An arginine on a helix of the target, a KTSC domain-containing protein from an unclassified Mesorhizobium, offers both a long flank to pack against and a charged tip for hydrogen bonds. Beside it lies a patch of aromatic side chains, and a 91-residue minibinder meets this surface with two helices. Every structure and every effect on binding described here is predicted by computation, not measured.

Target sequence: MPSTSIRKFDYDPNTRVLSVWFVASGKHYEVLDVPADAVAAFKVAFAKGVYFNSHIRNRYTVRLAPER

Starting binder: MSRKERITTAIEFTLDEFESIIFFLDNGGGANEEDIEALIDNLPFLSASSRRRLRRFLRRRARTRGKRREVKEALRDLRARLRELLALLRA

A model of the two together, with the target as the first chain:
């Protein structure tokens, strides 16, 4: 079940960047240097917003994605 | 990325979470209690005891039909305080 706040996510294992997009704002954030096993745990989490805020957000660098 | 940039990005991220939850509440949706609790845990201006009290207050009310307005009002107040902090950091 997607969280109330995260609309979608995408992971690039070559760059180790986890991308998340917010429901209301549509903003795209990048989470840097995330190991694949952390992403796998995030994917199976029931409450993805809780998992992200508890286990990912404060452990890895988060930035607003550059516009293209 | 500088320490200031990391802090302001974390605040912006939390503000975007507030926007999504408030959007659902404005459109008649129920609040996900766990998402609200995660927001409270990431507020930089709360003590541990204040977080516990606020989490309990919101958890009880988020699932009570007649109390969702109180939850939305509390979230809007917290959002406003967080926006003020962001503005101060950027000044």
């Amino acid at each position: 079940m997607p969280s109330t706040s995260i609309r979608k996510f995408d992971y690039d294992p070559n760059t180790r960047v986890l991308s998340v997009w917010f429901v209301a704002s549509g903003k795209h954030y990048e989470v840097l240097d995330v190991p694949a096993d952390a992403v796998a745990a995030f994917k199976v989490a029931f409450a993805k917003g809780v998992y992200f805020n508890s286990h990912i957000r404060n452990r890895y660098t988060v930035r607003l994605a550059p516009e293209r | 990325m500088s320490r200031k940039e990391r802090i302001t990005t974390a605040i912006e991220f939390t503000l975007d979470e507030f926007e999504s939850i408030i959007f659902f509440l404005d459109n008649g949706g129920g609040a996900n209690e766990e998402d609200i609790e995660a927001l409270i845990d990431n507020l930089p201006f709360l003590s541990a005891s204040s977080r516990r009290r606020l989490r309990r207050f919101l958890r009880r009310r988020a699932r009570t039909r007649g109390k969702r307005r109180e939850v939305k009002e509390a979230l809007r107040d917290l959002r406003a305080r967080l926006r003020e902090l962001l503005a101060l950091l950027r000044a």

The arginine is Arg57. From the binder's first helix, Ala10, Thr14 and Glu17 make polar contacts with it, while Phe13 sits between it and the target's Phe22, Tyr29 and Phe52. The second helix passes over the target's Val50 and Asn53. Each variant is made from the best design so far, called the working design, and compared with it.

## Ala38 to Ser

Does changing Ala38 to Ser compromise predicted binding? No, the variant roughly matches the starting design, which stays the working design. On the second helix, alanine rests against the target's Val50 and Asn53. Serine gives up Val50 and hydrogen-bonds to Asn53, but the binder's Asn42 loses its own bond to that residue, so gain and loss may cancel.

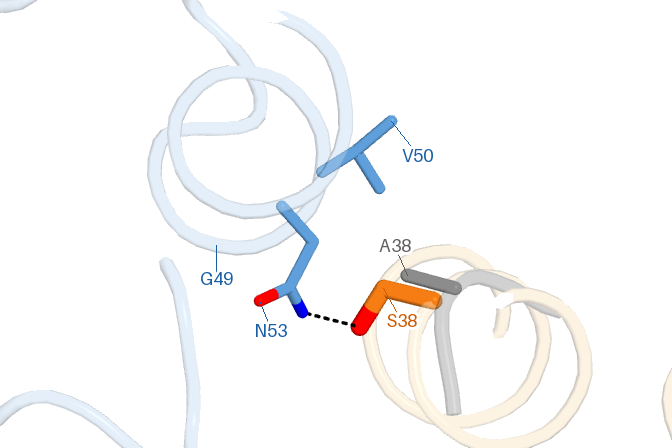
Ala38 to Ser beside Gly49, Val50 and Asn53, with the old side chain gray, the new one orange and target residues blue. Throughout, dashed lines are the polar contacts of just the one model drawn; some don't hold up in repeat predictions, and the text doesn't count them.

## Positions 10, 13 and 17

Would a variant with Ala10 to Ser, Phe13 to Leu and Glu17 to Met be a stronger or a weaker candidate? Far stronger, by prediction, and it becomes the working design.

Ser10 keeps the backbone hydrogen bond to the target's Arg57 and adds one from its side chain. Leu13 no longer reaches the target's Val20 but still fits among Phe22, Tyr29, Phe52, Arg57 and Val62. Met17 simply lies against the target's Asn53, giving up glutamate's hydrogen bond there and its salt bridge to Arg57. Meanwhile the binder's Asn42 gains bonds to Arg57 and the Asn53 backbone. This rearranged network may outweigh the losses, though no single mutation can take the credit.

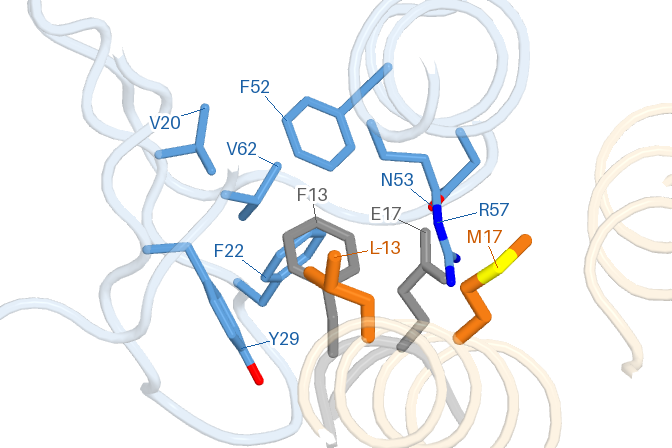
Phe13 to Leu and Glu17 to Met among the target's Phe22, Tyr29, Phe52, Asn53 and Arg57.

## Positions 10, 13 and 34

Would you regret ordering Ser10 to Asp, Leu13 to Phe and Glu34 to Asp together? Probably, since predicted binding gets worse. Asp10 turns a hydrogen bond with the target's Arg57 into a salt bridge, Phe13 touches the same residues as leucine, and Asp34 adds the target's Ala47 to its Val50 contact. However, the binder's Asn42 loses its bonds to Asn53, Arg57 and Asn58, which may cost more than these additions repay. The variant is set aside.

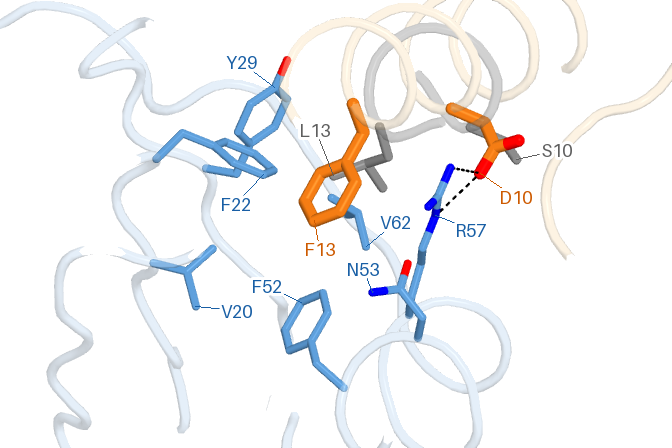
Leu13 to Phe and Ser10 to Asp with the target's Phe22, Tyr29, Phe52 and Arg57.

## Phe24 to Ser

True or false: Phe24 to Ser would boost affinity? False; predicted affinity falls sharply, and Phe24 stays. In the working design this first-helix ring leans on the target's Met1, whereas serine finds no lasting partner. The binder's Asn42 also loses its bonds to Asn53 and Arg57, so removing the ring may affect how the whole binder sits.

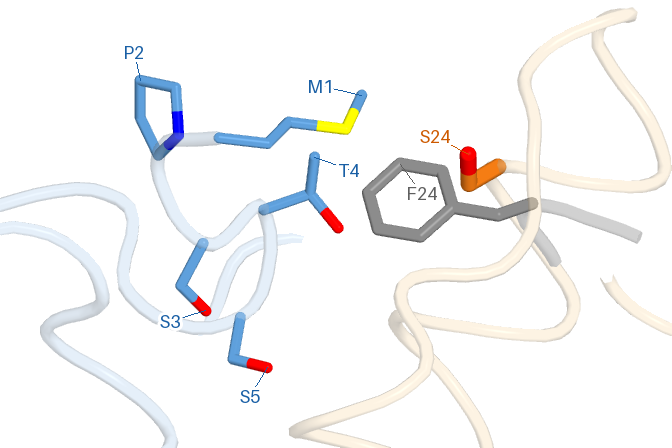
Phe24 to Ser near the target's Met1 through Ser5.

## Glu19 to Val

After Glu19 to Val, does the binder hold the target more or less avidly? Much less avidly in the model, so Glu19 stays. Glutamate only grazes the target's loop residue Ala24, and valine settles against it. The cost may lie elsewhere, as the binder's Leu13 loses the target's Val62 and Asn42 loses its bonds to Asn53 and Arg57.

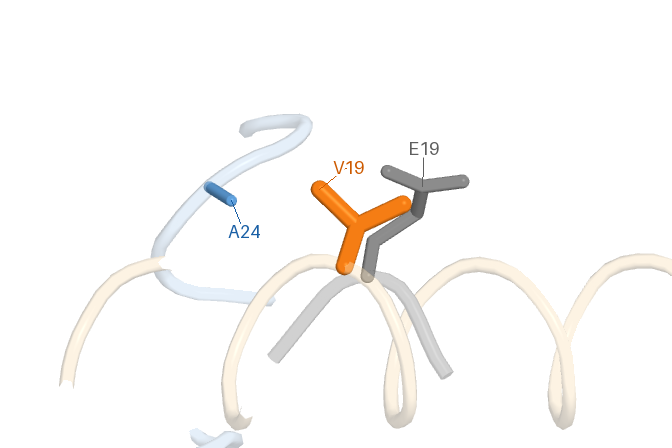
Glu19 to Val beside the target's Ala24.

## Positions 14, 24 and 42

Is binding preserved, improved or reduced following Thr14 to Ser, Phe24 to Gly and Asn42 to Ala? Reduced, the prediction says, and none is kept. Ser14 bonds to the target's Arg57 as threonine does. Gly24 loses the target's Met1, and Ala42 has no amide for bonding to Asn53, Arg57 and Asn58. These losses are plausible causes, but this variant cannot separate them.

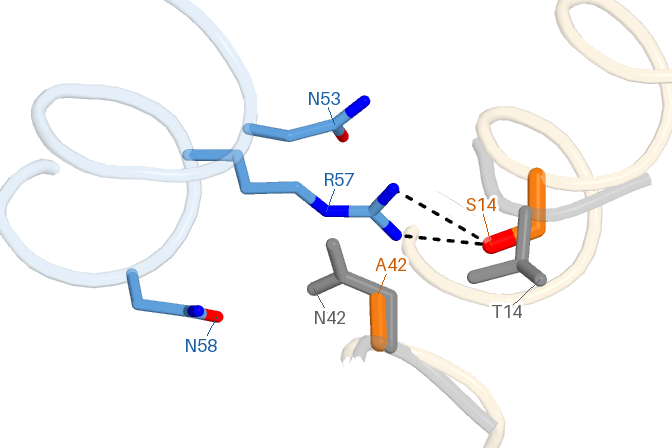
Asn42 to Ala and Thr14 to Ser with the target's Asn53, Arg57 and Asn58.

## Glu19 to Lys

Does Glu19 to Lys compromise binding relative to the working design? Yes, computed binding is worse, and glutamate remains. Like valine, lysine makes fuller contact with the target's Ala24, while the binder again loses Leu13's contact with Val62 and Asn42's bond to Arg57. Such different replacements sharing these losses suggests an indirect disturbance of the central interface.

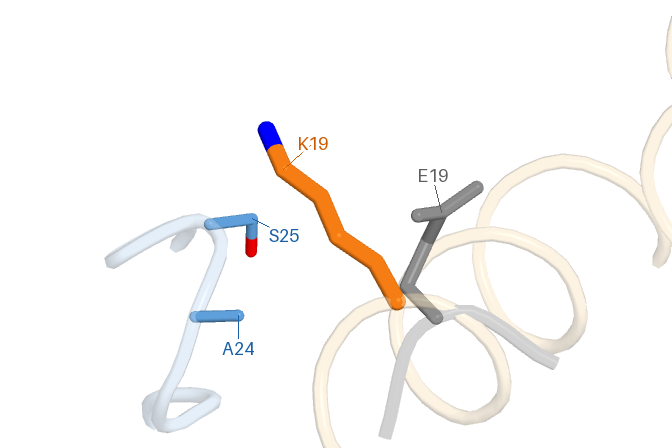
Glu19 to Lys beside the target's Ala24 and Ser25.

## Asp16 to Glu

Would Asp16 to Glu make a stronger or a weaker candidate? Stronger, by prediction, and Glu16 joins the working design. On the first helix, aspartate hydrogen-bonds to the target's Ser25 and Tyr29. Glutamate keeps the Ser25 bond, drops the one to Tyr29 and lies against Phe22. Its extra methylene probably lets it cover the ring while still reaching the serine.

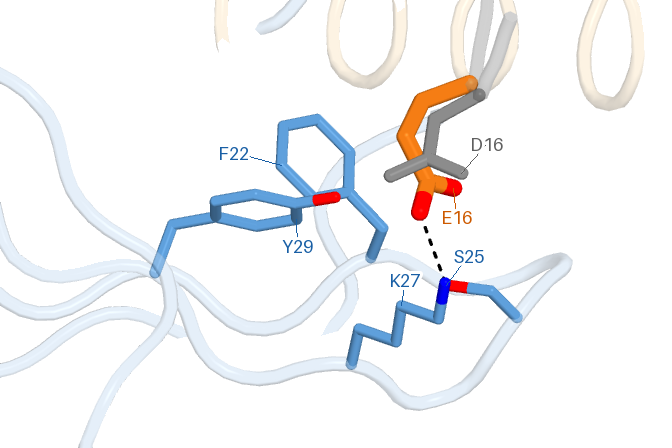
Asp16 to Glu with the target's Phe22, Ser25, Lys27 and Tyr29.

## Positions 13, 14 and 24

Is a variant with Leu13 to Arg, Thr14 to Gly and Phe24 to Gln one you would regret ordering? Probably; predicted binding is far worse, and it is dropped. The binder cannot be placed reliably, so its new contacts are unknown. Arginine brings charge to leucine's largely nonpolar pocket, glycine removes the hydroxyl that bonds to the target's Arg57, and glutamine replaces a ring resting on the target's Met1 and Pro2. Any of these could contribute.

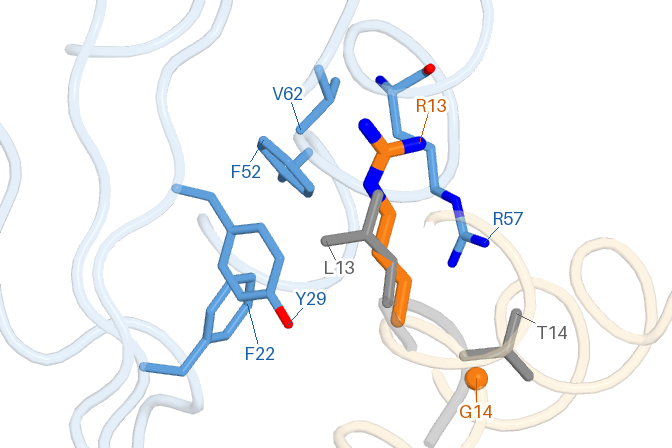
Leu13 to Arg and Thr14 to Gly, laid onto the earlier design's pose, with the target's Phe22, Tyr29, Phe52 and Arg57.

## Asn42 to Ser

True or false: Asn42 to Ser would raise affinity? False; modelled affinity drops steeply, so Asn42 stays. From the second helix, asparagine bonds to the target's Arg57, Asn58 and the backbone of Asn53. Serine hardly reaches Arg57, and the binder's Glu34 also loses Val50. Being polar is apparently not enough here without the amide's reach.

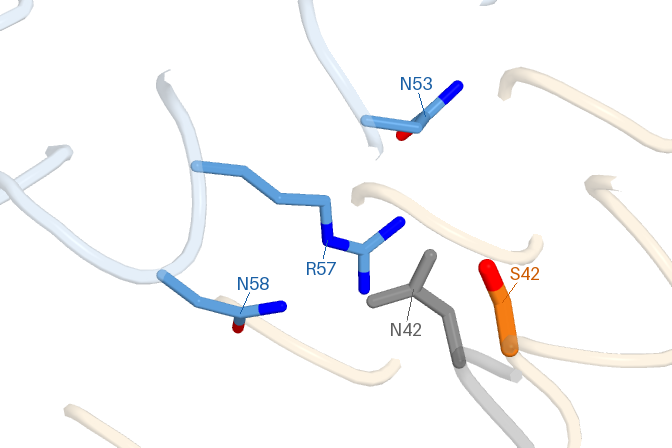
Asn42 to Ser with the target's Asn53, Arg57 and Asn58.

## Positions 12, 17 and 34

After Glu12 to Tyr, Met17 to Tyr and Glu34 to Phe, is binding more or less avid? Far less avid, as computed, and the working design stands. Tyr12 meets the target's Lys27, Tyr29 and Leu64, where glutamate only brushes Tyr29. Tyr17 adds Val50 to its Asn53 contact, and Phe34 stays on Val50. Yet the binder's Leu13 loses Phe22 and Phe52, suggesting that the added bulk props it out of its pocket.

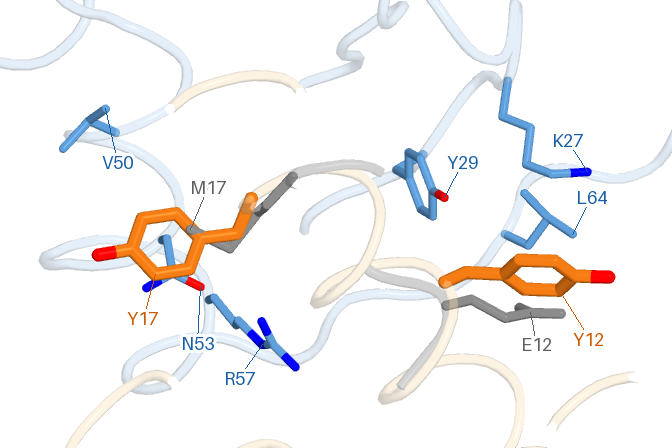
Glu12 to Tyr and Met17 to Tyr with the target's Lys27, Tyr29, Val50, Asn53 and Leu64.

## Positions 10, 13 and 19

Do Ser10 to Tyr, Leu13 to Arg and Glu19 to Asp together preserve, improve or reduce binding? They greatly reduce predicted binding and are discarded. No trustworthy arrangement emerges to show what becomes of Ser10's bonds to the target's Arg57 or Glu19's contact with Ala24. Both variants carrying Arg13 behave this way, which casts suspicion on a charge in the pocket without isolating it.

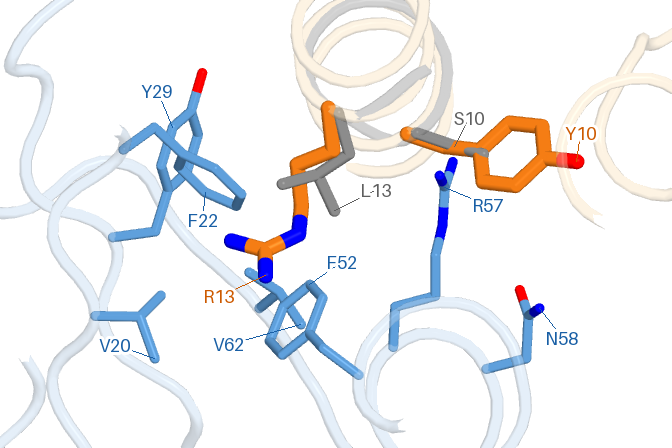
Leu13 to Arg and Ser10 to Tyr, laid onto the earlier design's pose, with the target's Phe22, Tyr29, Phe52, Arg57 and Asn58.

## Thr9 to Tyr

Does Thr9 to Tyr compromise predicted binding? Yes, severely, so Thr9 stays. Threonine, on the first helix, touches the target's strand at Val62, while tyrosine lies against Arg63 instead. Val62 borders the pocket for Leu13, so covering it may matter, though this exchange hardly explains so large a drop.

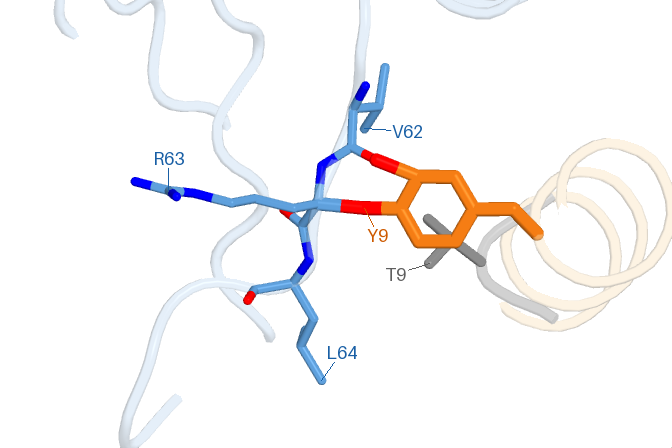
Thr9 to Tyr beside the target's Val62, Arg63 and Leu64.

## Leu13 to Trp

Would Leu13 to Trp give a stronger or a weaker candidate? Much weaker, the model suggests, and leucine is retained. Leucine nestles among the target's aromatic rings, Arg57 and Val62, but with tryptophan no dependable complex is predicted. Both residues are hydrophobic, so size is the likely problem.

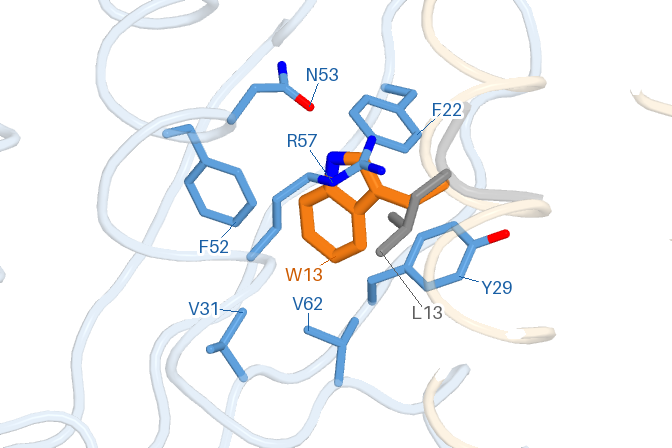
Leu13 to Trp among the target's Phe22, Tyr29, Phe52, Arg57 and Val62.

## Glu16 to Arg

Would you regret ordering Glu16 to Arg? Probably, because expected binding is far worse, and Glu16 stays. Glutamate touches the target's Phe22 and bonds to Ser25, whereas the variant's placement is too uncertain to read contacts from. A longer, positive side chain may fit poorly near the target's Lys27.

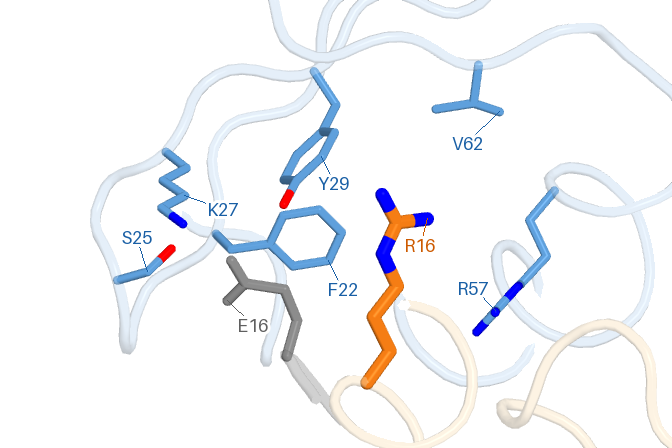
Glu16 to Arg, laid onto the earlier design's pose, with the target's Phe22, Ser25, Lys27 and Tyr29.

## Ser10 to Tyr

True or false: Ser10 to Tyr alone would boost affinity? False; predicted affinity falls a long way, and serine remains. Tyrosine keeps the backbone bond to the target's Arg57 but trades the side-chain bond for packing. The binder's Asn42 loses its bond to the Asn53 backbone and Glu34 loses Val50, so the ring may displace the second helix.

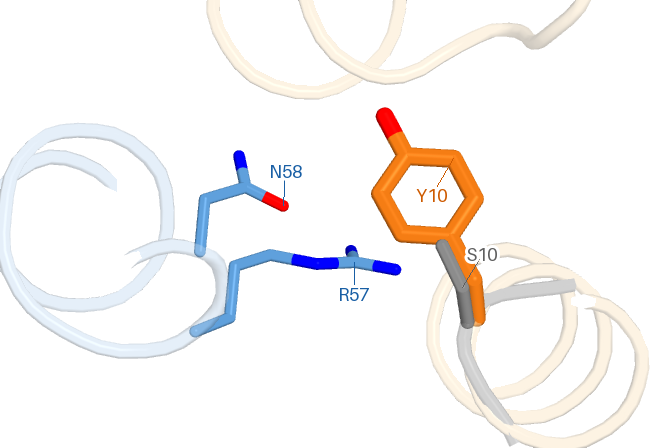
Ser10 to Tyr beside the target's Arg57 and Asn58.

## Ser20 to His

After Ser20 to His, does the binder hold on more or less avidly? More avidly, by prediction, and His20 enters the working design. From the first helix, serine touches only the target's Ser5, while histidine reaches Thr4 as well. Its ring probably covers more of this polar loop without disturbing other contacts.

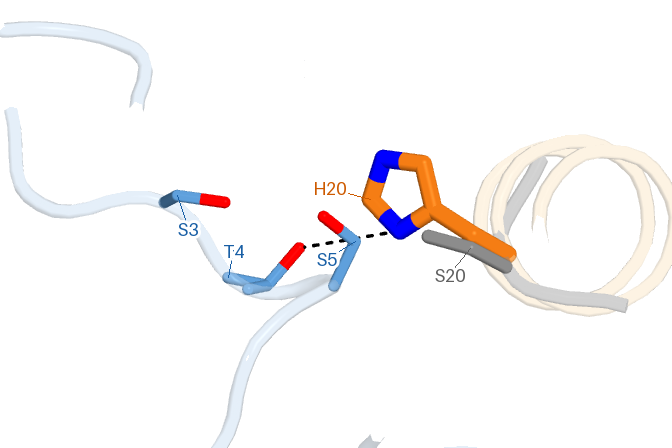
Ser20 to His beside the target's Ser3, Thr4 and Ser5.

## What this target wants

The best design overall carries Ala10 to Ser, Phe13 to Leu, Asp16 to Glu, Glu17 to Met and Ser20 to His, and is predicted to bind far better than the start, with a confidently modelled interface.

Final binder: MSRKERITTSIELTLEMFEHIIFFLDNGGGANEEDIEALIDNLPFLSASSRRRLRRFLRRRARTRGKRREVKEALRDLRARLRELLALLRA

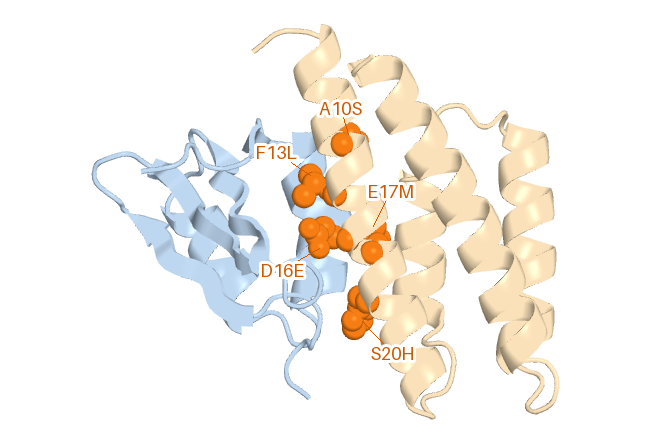
The final complex, with the target pale blue, the binder pale orange and side chains that differ from the start as orange spheres.

The predictions favor a medium-sized hydrophobic residue, leucine, at binder position 13, seated among the target's Phe22, Tyr29, Phe52 and Val62. They also favor neutral hydrogen-bonding partners around the target's Arg57: Ser10, Thr14 and especially Asn42, whose bonds are lost in many weaker variants. Ser10, Leu13 and Met17 arrive together, so their separate shares of the gain are unknown.

Around this center, the favored binder has Glu16 reaching the target's Phe22 and Ser25, Met17 against Asn53, and His20 against Thr4 and Ser5. Its Thr9, Glu19 and Phe24 are best left alone, although contacts explain these less well and Phe24 has no steady partner in the final model. The predictions argue against arginine at 13 or 16, tryptophan at 13, tyrosine at 9 or 10, a shorter side chain at 42, and extra contact at the rim that comes at the center's expense.